The starting design was an antibody Fv, a VH paired with a VL, sitting on the p53 DNA-binding domain-containing protein of the parasitic worm Anisakis simplex. p53 proteins are best known as transcription factors that bind DNA. Every structure and every outcome described here was computed by a model, and nothing was measured at the bench. Residues are numbered sequentially along each chain.

The target sequence was: MKISVEPASKRKTSDYVFQSADRMLFARPFVYIPFIMELKRVPPADAVLQIMACYSRHEHSMVAVKRCAHHLSTDDTMIREHFIQCEHQSAVYVNCATPNDPSFIMLPLNELFSSLSPLFIPLKFTCFSSCTGGINRRAVHISFVLKSKLVYD

The starting Fv was: VH: DVQLVESGGGLVQPGGSRKLSCSASGFSLSNNDMHWVRQAPEKGLEWVAYIRIVENKKYYADTVKGRFTISRDDPKNTLFLQMTSLRSEDTAMYYCVREFLRPGVSIIDFWGQGTTLTVSS VL: DIVMTQATSSVPVTPGESVSISCRSSKSLVDLNGNNELYWFLQRPGQSPQLLIYRASIRYSGVPDRFSGSGSGTAFTLTISRLEAEDVGVYYCMQDVQVPVTFGAGTKLELK

Predicted structure:
Amino acid sequence: MKISVEPASKRKTSDYVFQSADRMLFARPFVYIPFIMELKRVPPADAVLQIMACYSRHEHSMVAVKRCAHHLSTDDTMIREHFIQCEHQSAVYVNCATPNDPSFIMLPLNELFSSLSPLFIPLKFTCFSSCTGGINRRAVHISFVLKSKLVYD
Amino acid sequence: DVQLVESGGGLVQPGGSRKLSCSASGFSLSNNDMHWVRQAPEKGLEWVAYIRIVENKKYYADTVKGRFTISRDDPKNTLFLQMTSLRSEDTAMYYCVREFLRPGVSIIDFWGQGTTLTVSS
Amino acid sequence: DIVMTQATSSVPVTPGESVSISCRSSKSLVDLNGNNELYWFLQRPGQSPQLLIYRASIRYSGVPDRFSGSGSGTAFTLTISRLEAEDVGVYYCMQDVQVPVTFGAGTKLELK
Repeated sequence: MKISVEPASKRKTSDYVFQSADRMLFARPFVYIPFIMELKRVPPADAVLQIMACYSRHEHSMVAVKRCAHHLSTDDTMIREHFIQCEHQSAVYVNCATPNDPSFIMLPLNELFSSLSPLFIPLKFTCFSSCTGGINRRAVHISFVLKSKLVYD
Repeated sequence: DVQLVESGGGLVQPGGSRKLSCSASGFSLSNNDMHWVRQAPEKGLEWVAYIRIVENKKYYADTVKGRFTISRDDPKNTLFLQMTSLRSEDTAMYYCVREFLRPGVSIIDFWGQGTTLTVSS
Repeated sequence: DIVMTQATSSVPVTPGESVSISCRSSKSLVDLNGNNELYWFLQRPGQSPQLLIYRASIRYSGVPDRFSGSGSGTAFTLTISRLEAEDVGVYYCMQDVQVPVTFGAGTKLELK
């Protein structure tokens, strides 16, 4: 599985920049960023992609990435607690059981995958990296994990 | 504090029906996958059924397929196992089991105390 | 279906000794991400099973470090060093790489 971002030049936008050499994304909040997933073979019918934001530094690895209180309070959607949101309607949002538990997305792949084309995963970030009480300028990366319990052999 | 409390067992006639319940506390069923596992008297463990939060997909052991239905009521935080056409070989302790969904890993980590079903004429 | 085999059904043990329990699978337990989806559970007398080890070698939170898991692919071992009396019971291996989820028949540790 390979994850990349569609070049901003191909989309003719200034909303984000992806530096592929460093795997660094610089993005405006609240706009969908076109992540690209490539698989070597067709996934099992029950395949699910887990998507989560994590703090990159070890000293913060136990801390869940959360939206700041301001952005949370101004959002009345059912998924308002999620820093990362996916445009695909099939996305399932796993909410925090406690304040310290991470929130993440589960995206079923069965209706989205084309064996001849990369899968686009449009993700938006619902807070600024500078938000006090939220990310507060800590480095963040996006974790993608493929899961399945069906064996297609 | 995580708890799973099974109920609804007891004595049932062959061919009968029974609905088991599992009340969860300390976590949300809407955020986790769940299993039923059974253990016949003096026997090993046998997986029975599994329900995913993604698409509400349900999976069953061949021994119960067509007779048992797993379901959940997320507002009540309760898991169910509807059993029909019960047989003597369904006699067992039935456990409600959590698959804790974490980023990058899911862990079958917590078992209830069980409820005993006895199928006897 | 993946068959899980625990060849030994019972092992007499003495506190303070080390013991190893084997589990074999009929197919590789390596998932799409390269992880061995193998569990070890302990069922003490009169209790429900409790998790000891997941992913073949990762100790669950609160499990004493005298429990360790090893192995990969189709062959797995649970090792209990400096066994304590409370460690008696039945040990089950289980795979969660595919449905149906399957268990070994169990290995009972009992005091000599």

The Fv sat across a set of target strands and the loops beside them, with both chains in contact. On the VH side, Val54 in CDR-H2 rested against the target's Val48, Met106 and Pro108, a greasy patch, and Ile53 lay on the target's Val92. Pro103 in CDR-H3 covered the target's Met52, Pro102 and Phe104. Around these sat polar contacts: VH Asn31 with the backbone of the target's Asn95, VH Arg52 with Asp46, VH Glu55 with Asn110, and VH Glu99 with Lys149. The VL worked mostly on the target stretch from Leu146 to Val151, which carries two lysines, Lys147 and Lys149. VL Asp96 formed a salt bridge with Lys149, while VL Arg55 sat near Lys147, positive facing positive.

The first round made four changes at once: K57N, L101R and G104D in the VH, and Q98E in the VL. VH Lys57 had no steady contact with the target. VH Leu101 lightly touched the target's Phe104 and Met106, the backbone of VH Gly104 hydrogen-bonded to the target's Gln50, and VL Gln98 rested on the target's Val151. The result was a large predicted loss, and the running best stayed as it was. The model could not place the new complex with confidence, so there were no new contacts to read. Putting a charged arginine where a leucine had met greasy residues may have contributed, but with four changes together none can be blamed alone.

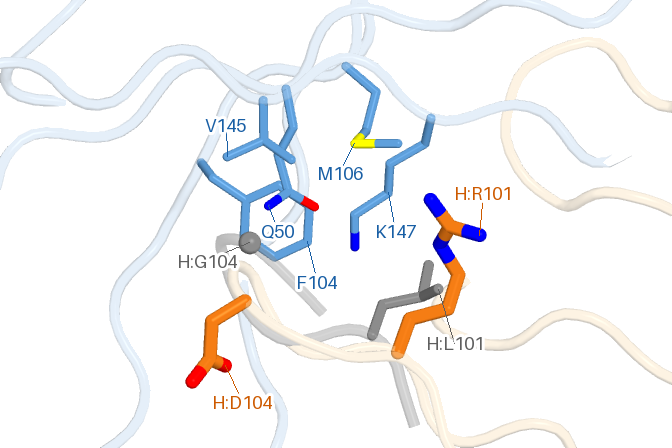
VH changes L101R and G104D near the target's Gln50, Phe104, Met106, Val145 and Lys147, with the old side chains in gray, the new ones in orange and the target's residues in blue. These views use one predicted model apiece and draw its polar contacts as dashes; a bond that most other predictions lack is treated as absent in the text.

The next round made a single change, P103L in the VH. Pro103, in CDR-H3, had covered the target's Met52, Pro102 and Phe104. The change was predicted to be neutral, and the running best was kept. Leu103 still lay on Met52 but exchanged Pro102 and Phe104 for Gln50 and Val145. One greasy side chain had replaced another, which probably explains why one set of contacts served about as well as the other.

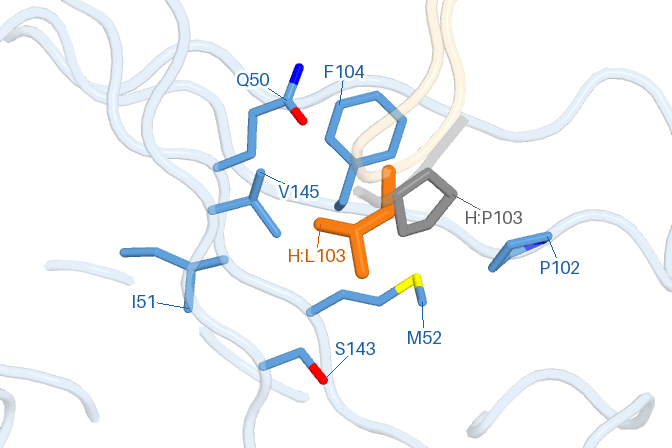
VH change P103L beside the target's Gln50, Met52, Pro102, Phe104 and Val145.

In the third round the change was E55Q in the VH. Glu55, in CDR-H2, had rested on the target's Pro108 and hydrogen-bonded to Asn110. Predicted affinity increased, so E55Q was carried forward into a new running best. Gln55 kept both contacts, so the contact list alone doesn't explain the gain. What did change was charge: glutamine is close to glutamate in size but neutral, and the target has an acidic residue, Glu111, next to Asn110. Less repulsion there is a plausible reason.

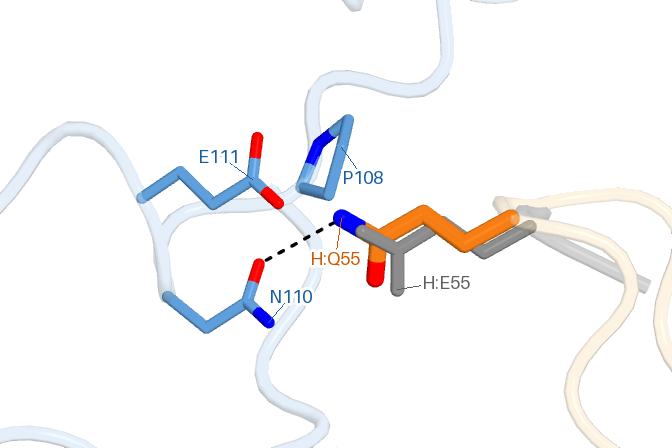
VH change E55Q with the target's Pro108, Asn110 and Glu111.

The fourth round turned to the VL with L32D. Leu32, in CDR-L1, had rested on the target's Leu146 and Ser148. This change scored level with the running best, which was retained. Asp32 gave up both of those contacts and took up Tyr152 instead, touching it and hydrogen-bonding to it. A polar contact had apparently made up for a greasy one.

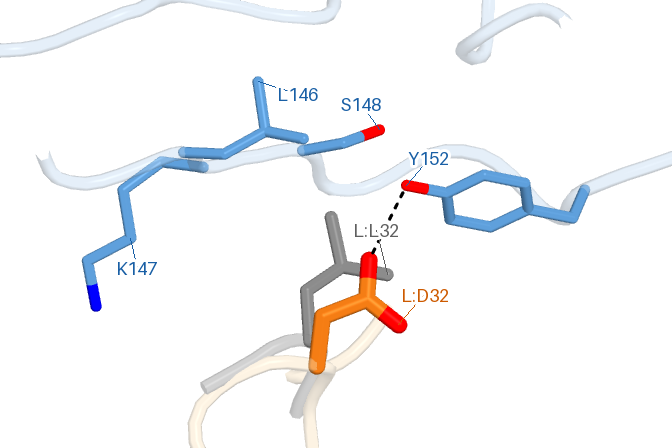
VL change L32D near the target's Leu146, Lys147, Ser148 and Tyr152.

Round five made four VL changes together: L32I, R55L, D96Q and V99T. Leu32 rested on the target's Leu146 and Ser148. Arg55 sat close to Lys147, like charge near like charge. Asp96 held its salt bridge with Lys149, and the backbone of Val99 was hydrogen-bonded to the backbone of that same lysine. Taken as a set, the changes were predicted to be neutral and were not carried forward. Ile32 kept its predecessor's contacts and added Lys147. Leu55 touched nothing steadily, Gln96 replaced the salt bridge with a hydrogen bond to Lys149, and Thr99 lost the backbone bond, only grazing Leu150. Gains and losses may have cancelled, but the set can't show which change did what.

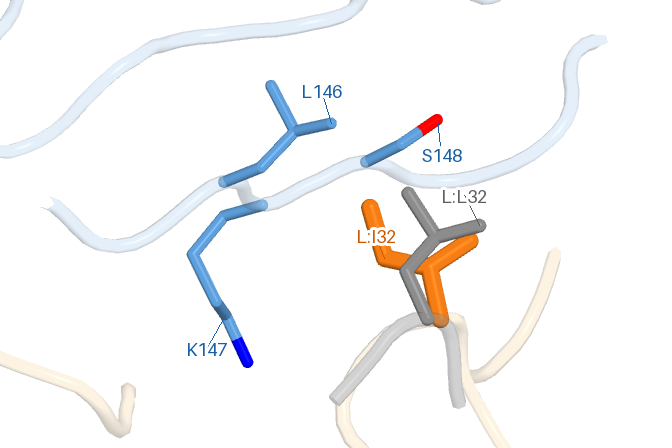
VL change L32I against the target's Leu146, Lys147 and Ser148.

Round six tried R52K in the VH. The side chain of Arg52, in CDR-H2, had hydrogen-bonded to the backbone of the target's Asp46. The new version scored about even with the running best, and Arg52 stayed. Lys52 lost the hydrogen bond and made only light contact with Asp46 and Val48. Elsewhere, VH Tyr59 now lay on the target's Leu150 and VH Phe100 on Ala97. Lysine keeps the positive charge facing Asp46, which may be part of why little was lost.

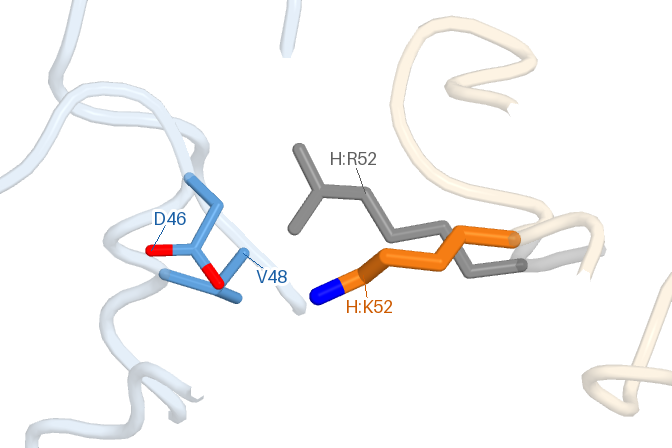
VH change R52K near the target's Asp46 and Val48.

The seventh round made the change R102G in the VH. Arg102, in CDR-H3, had made light contact with the target's Gln50, Asp101, Pro102 and Phe104. Predicted affinity decreased, and the change was dropped. The backbone of Gly102 did gain a hydrogen bond to Gln50, and VL Arg55 no longer crowded Lys147, yet neither was enough to compensate. Glycine has no side chain, so the likely cost was the arginine's reach and its positive charge near Asp101.

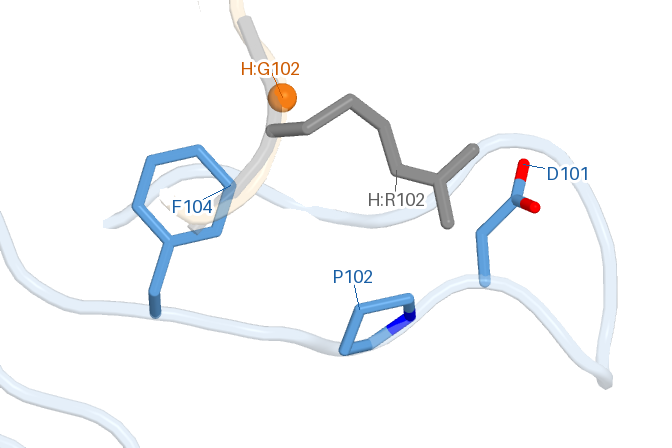
VH change R102G beside the target's Asp101, Pro102 and Phe104.

Round eight introduced I108Y in the VH. Ile108, late in CDR-H3, had no steady contact with the target. The change was predicted to be beneficial, and with it I108Y joined E55Q in the running best. Tyr108 itself made only a light touch on Lys149. Around it, VH Ile53 now reached Met106 and VL Val99 rested on Lys149; VL Leu32 lost Ser148, and VL Arg55 no longer sat close to Lys147. Tyrosine is larger than isoleucine and carries a polar hydroxyl, so it could plausibly meet a lysine that isoleucine had left alone.

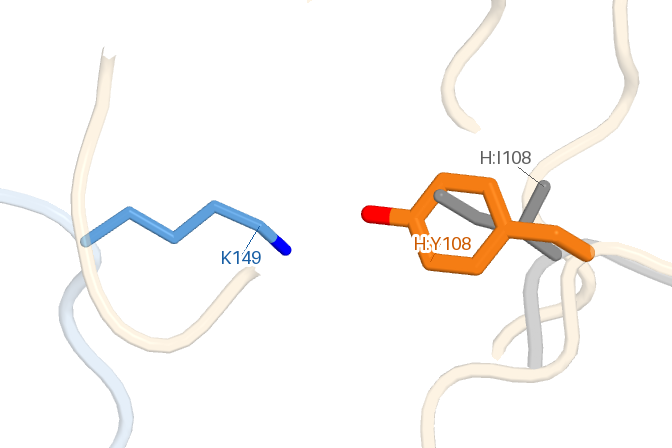
VH change I108Y near the target's Lys149.

Round nine was V99I in the VL. Val99, in CDR-L3, held the backbone of the target's Lys149 through its own backbone and rested its side chain on the same residue. There was no clear predicted gain or loss, so the running best kept its valine. Ile99 preserved both contacts and added Leu150. The extra carbon evidently fitted, but the added greasy contact brought no visible benefit by itself.

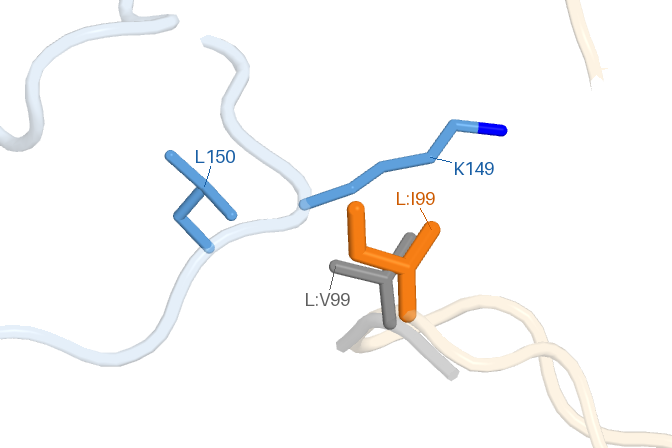
VL change V99I with the target's Lys149 and Leu150.

Round ten returned to the same residue with V99E, again starting from Val99, its backbone bond to Lys149 and its side-chain contact there. This version scored below the running best and was set aside. The backbone bond survived, but the side chain no longer rested on Lys149, and the new negative charge came close to the target's Asp46. VH Arg52 also lost its packing against Asp46, although VH Tyr108 gained a hydrogen bond to Lys149. Repulsion between two acidic groups is the likeliest reason for the loss.

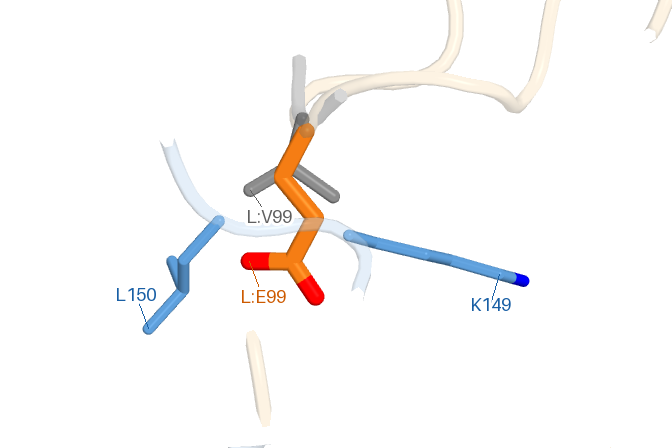
VL change V99E with the target's Lys149 and Leu150.

Round eleven combined four changes: N31Q in the VH with L29V, L32D and V99I in the VL. VH Asn31, in CDR-H1, rested on the target's Val94 and hydrogen-bonded to the backbone of Asn95. VL Leu29 had no steady contact, VL Leu32 rested on Leu146, and VL Val99 made its usual contacts with Lys149. The set scored above the running best, and all four changes were carried forward. Gln31 now hydrogen-bonded to the backbone of both Tyr93 and Asn95 and lay on Asn95. Asp32 hydrogen-bonded to Tyr152, Ile99 reached Leu150 as well as Lys149, and Val29 still touched nothing steadily. L32D and V99I had each been neutral alone, so the longer reach of Gln31 may have helped, but N31Q was never tested by itself.

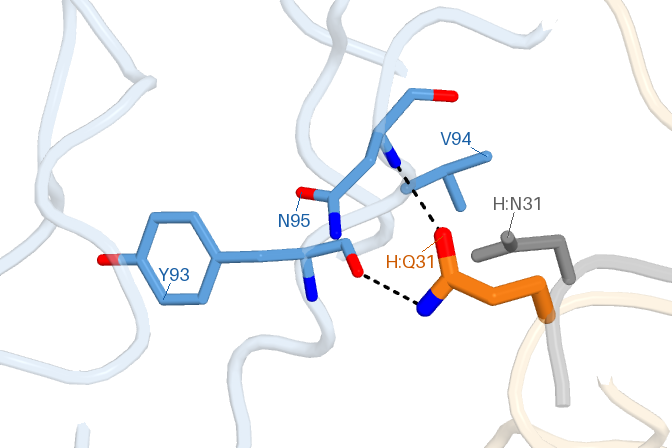
VH change N31Q near the target's Tyr93, Val94 and Asn95.

Round twelve changed the VH with V54M. Val54, in CDR-H2, was resting on the target's Val48, Val92, Met106 and Pro108. The change was predicted to be deleterious, and valine was kept. Met54 touched the same four residues, and VH Gln55 even gained a hydrogen bond to Glu111, so the contacts don't explain the loss. Methionine is longer and more flexible, and may simply have suited this spot less well.

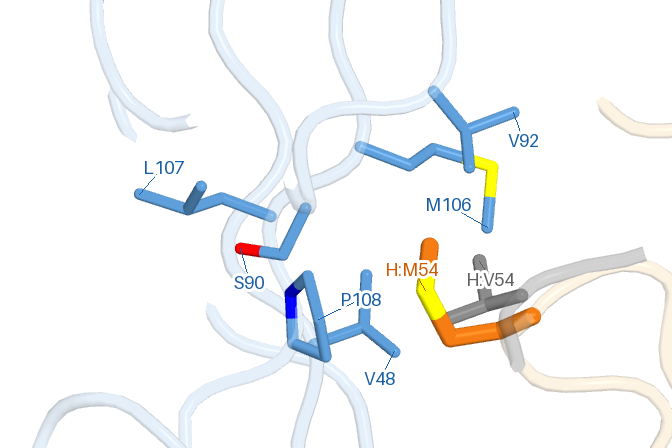
VH change V54M against the target's Val48, Val92, Met106 and Pro108.

Round thirteen made four changes: Q31L and Q55M in the VH, D31L and D96G in the VL. VH Gln31 held the backbone of Tyr93 and Asn95, and VH Gln55 lay on Pro108 and hydrogen-bonded to Asn110. VL Asp31 and VL Asp96 formed salt bridges with Lys147 and Lys149. The predicted loss was large, and none of the changes was kept. Again the model gave no trustworthy placement, so no new contacts can be described. All four changes removed polar or charged side chains that had partners on the target, which probably explains the loss as a whole, though not how it divides among them.

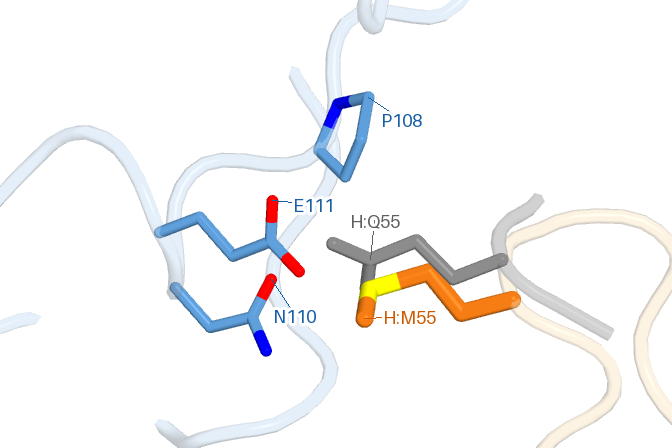
VH change Q55M beside the target's Pro108, Asn110 and Glu111.

Round fourteen was N33S in the VL. The side chain of Asn33, in CDR-L1, had hydrogen-bonded to the backbone of the target's Leu146. The outcome was predicted to be neutral, and the running best was unchanged. Ser33 lost that bond and only brushed Val145 and Leu146. Serine is shorter, which may explain the lost bond, and this one contact seems to have counted for little.

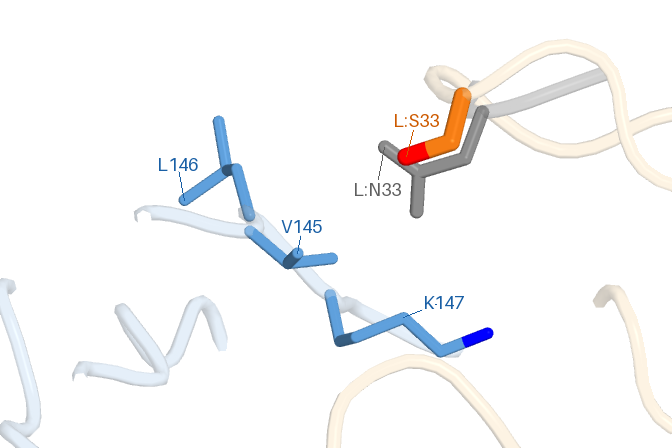
VL change N33S near the target's Val145, Leu146 and Lys147.

The overall best was therefore the design from round eleven, carrying E55Q, I108Y and N31Q in the VH and L29V, L32D and V99I in the VL. It was predicted to bind far better than the starting design.

The final Fv was: VH: DVQLVESGGGLVQPGGSRKLSCSASGFSLSQNDMHWVRQAPEKGLEWVAYIRIVQNKKYYADTVKGRFTISRDDPKNTLFLQMTSLRSEDTAMYYCVREFLRPGVSIYDFWGQGTTLTVSS VL: DIVMTQATSSVPVTPGESVSISCRSSKSVVDDNGNNELYWFLQRPGQSPQLLIYRASIRYSGVPDRFSGSGSGTAFTLTISRLEAEDVGVYYCMQDVQIPVTFGAGTKLELK

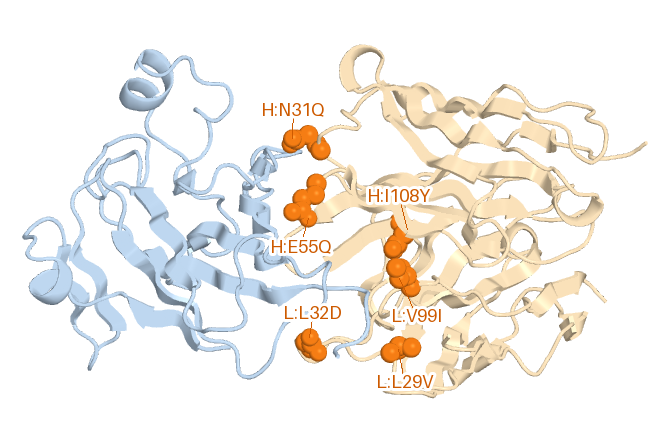
The whole final complex, with the target in pale blue, the binder in pale orange, and the side chains that differ from the starting design shown as orange spheres.

What does this target want from a binder? The predictions favor a compact greasy residue at VH 54, facing Val48, Val92, Met106 and Pro108; valine did better there than methionine. Beside it, VH 55 favors a neutral polar side chain, glutamine over glutamate, near Asn110 and Glu111. VH 102 favors arginine over glycine near Asp101, and VH 108 favors tyrosine over isoleucine near Lys149. Glutamine at VH 31 came in with a favorable set, so its own value is likely but unproven.

On the VL, position 99 favors valine or isoleucine against Lys149 and Leu150, and glutamate should be avoided there. Acidic residues at VL 31 and 96 suit Lys147 and Lys149. Their loss went with a large predicted drop, but only in a mixed set, and glutamine at 96 was tolerated in another. Some positions looked forgiving: VH 52 accepted arginine or lysine, VH 103 proline or leucine, VL 32 leucine or aspartate, and VL 33 asparagine or serine. The predictions advise against bringing negative charge near Asp46 or Glu111, and against stripping out several polar partners at once.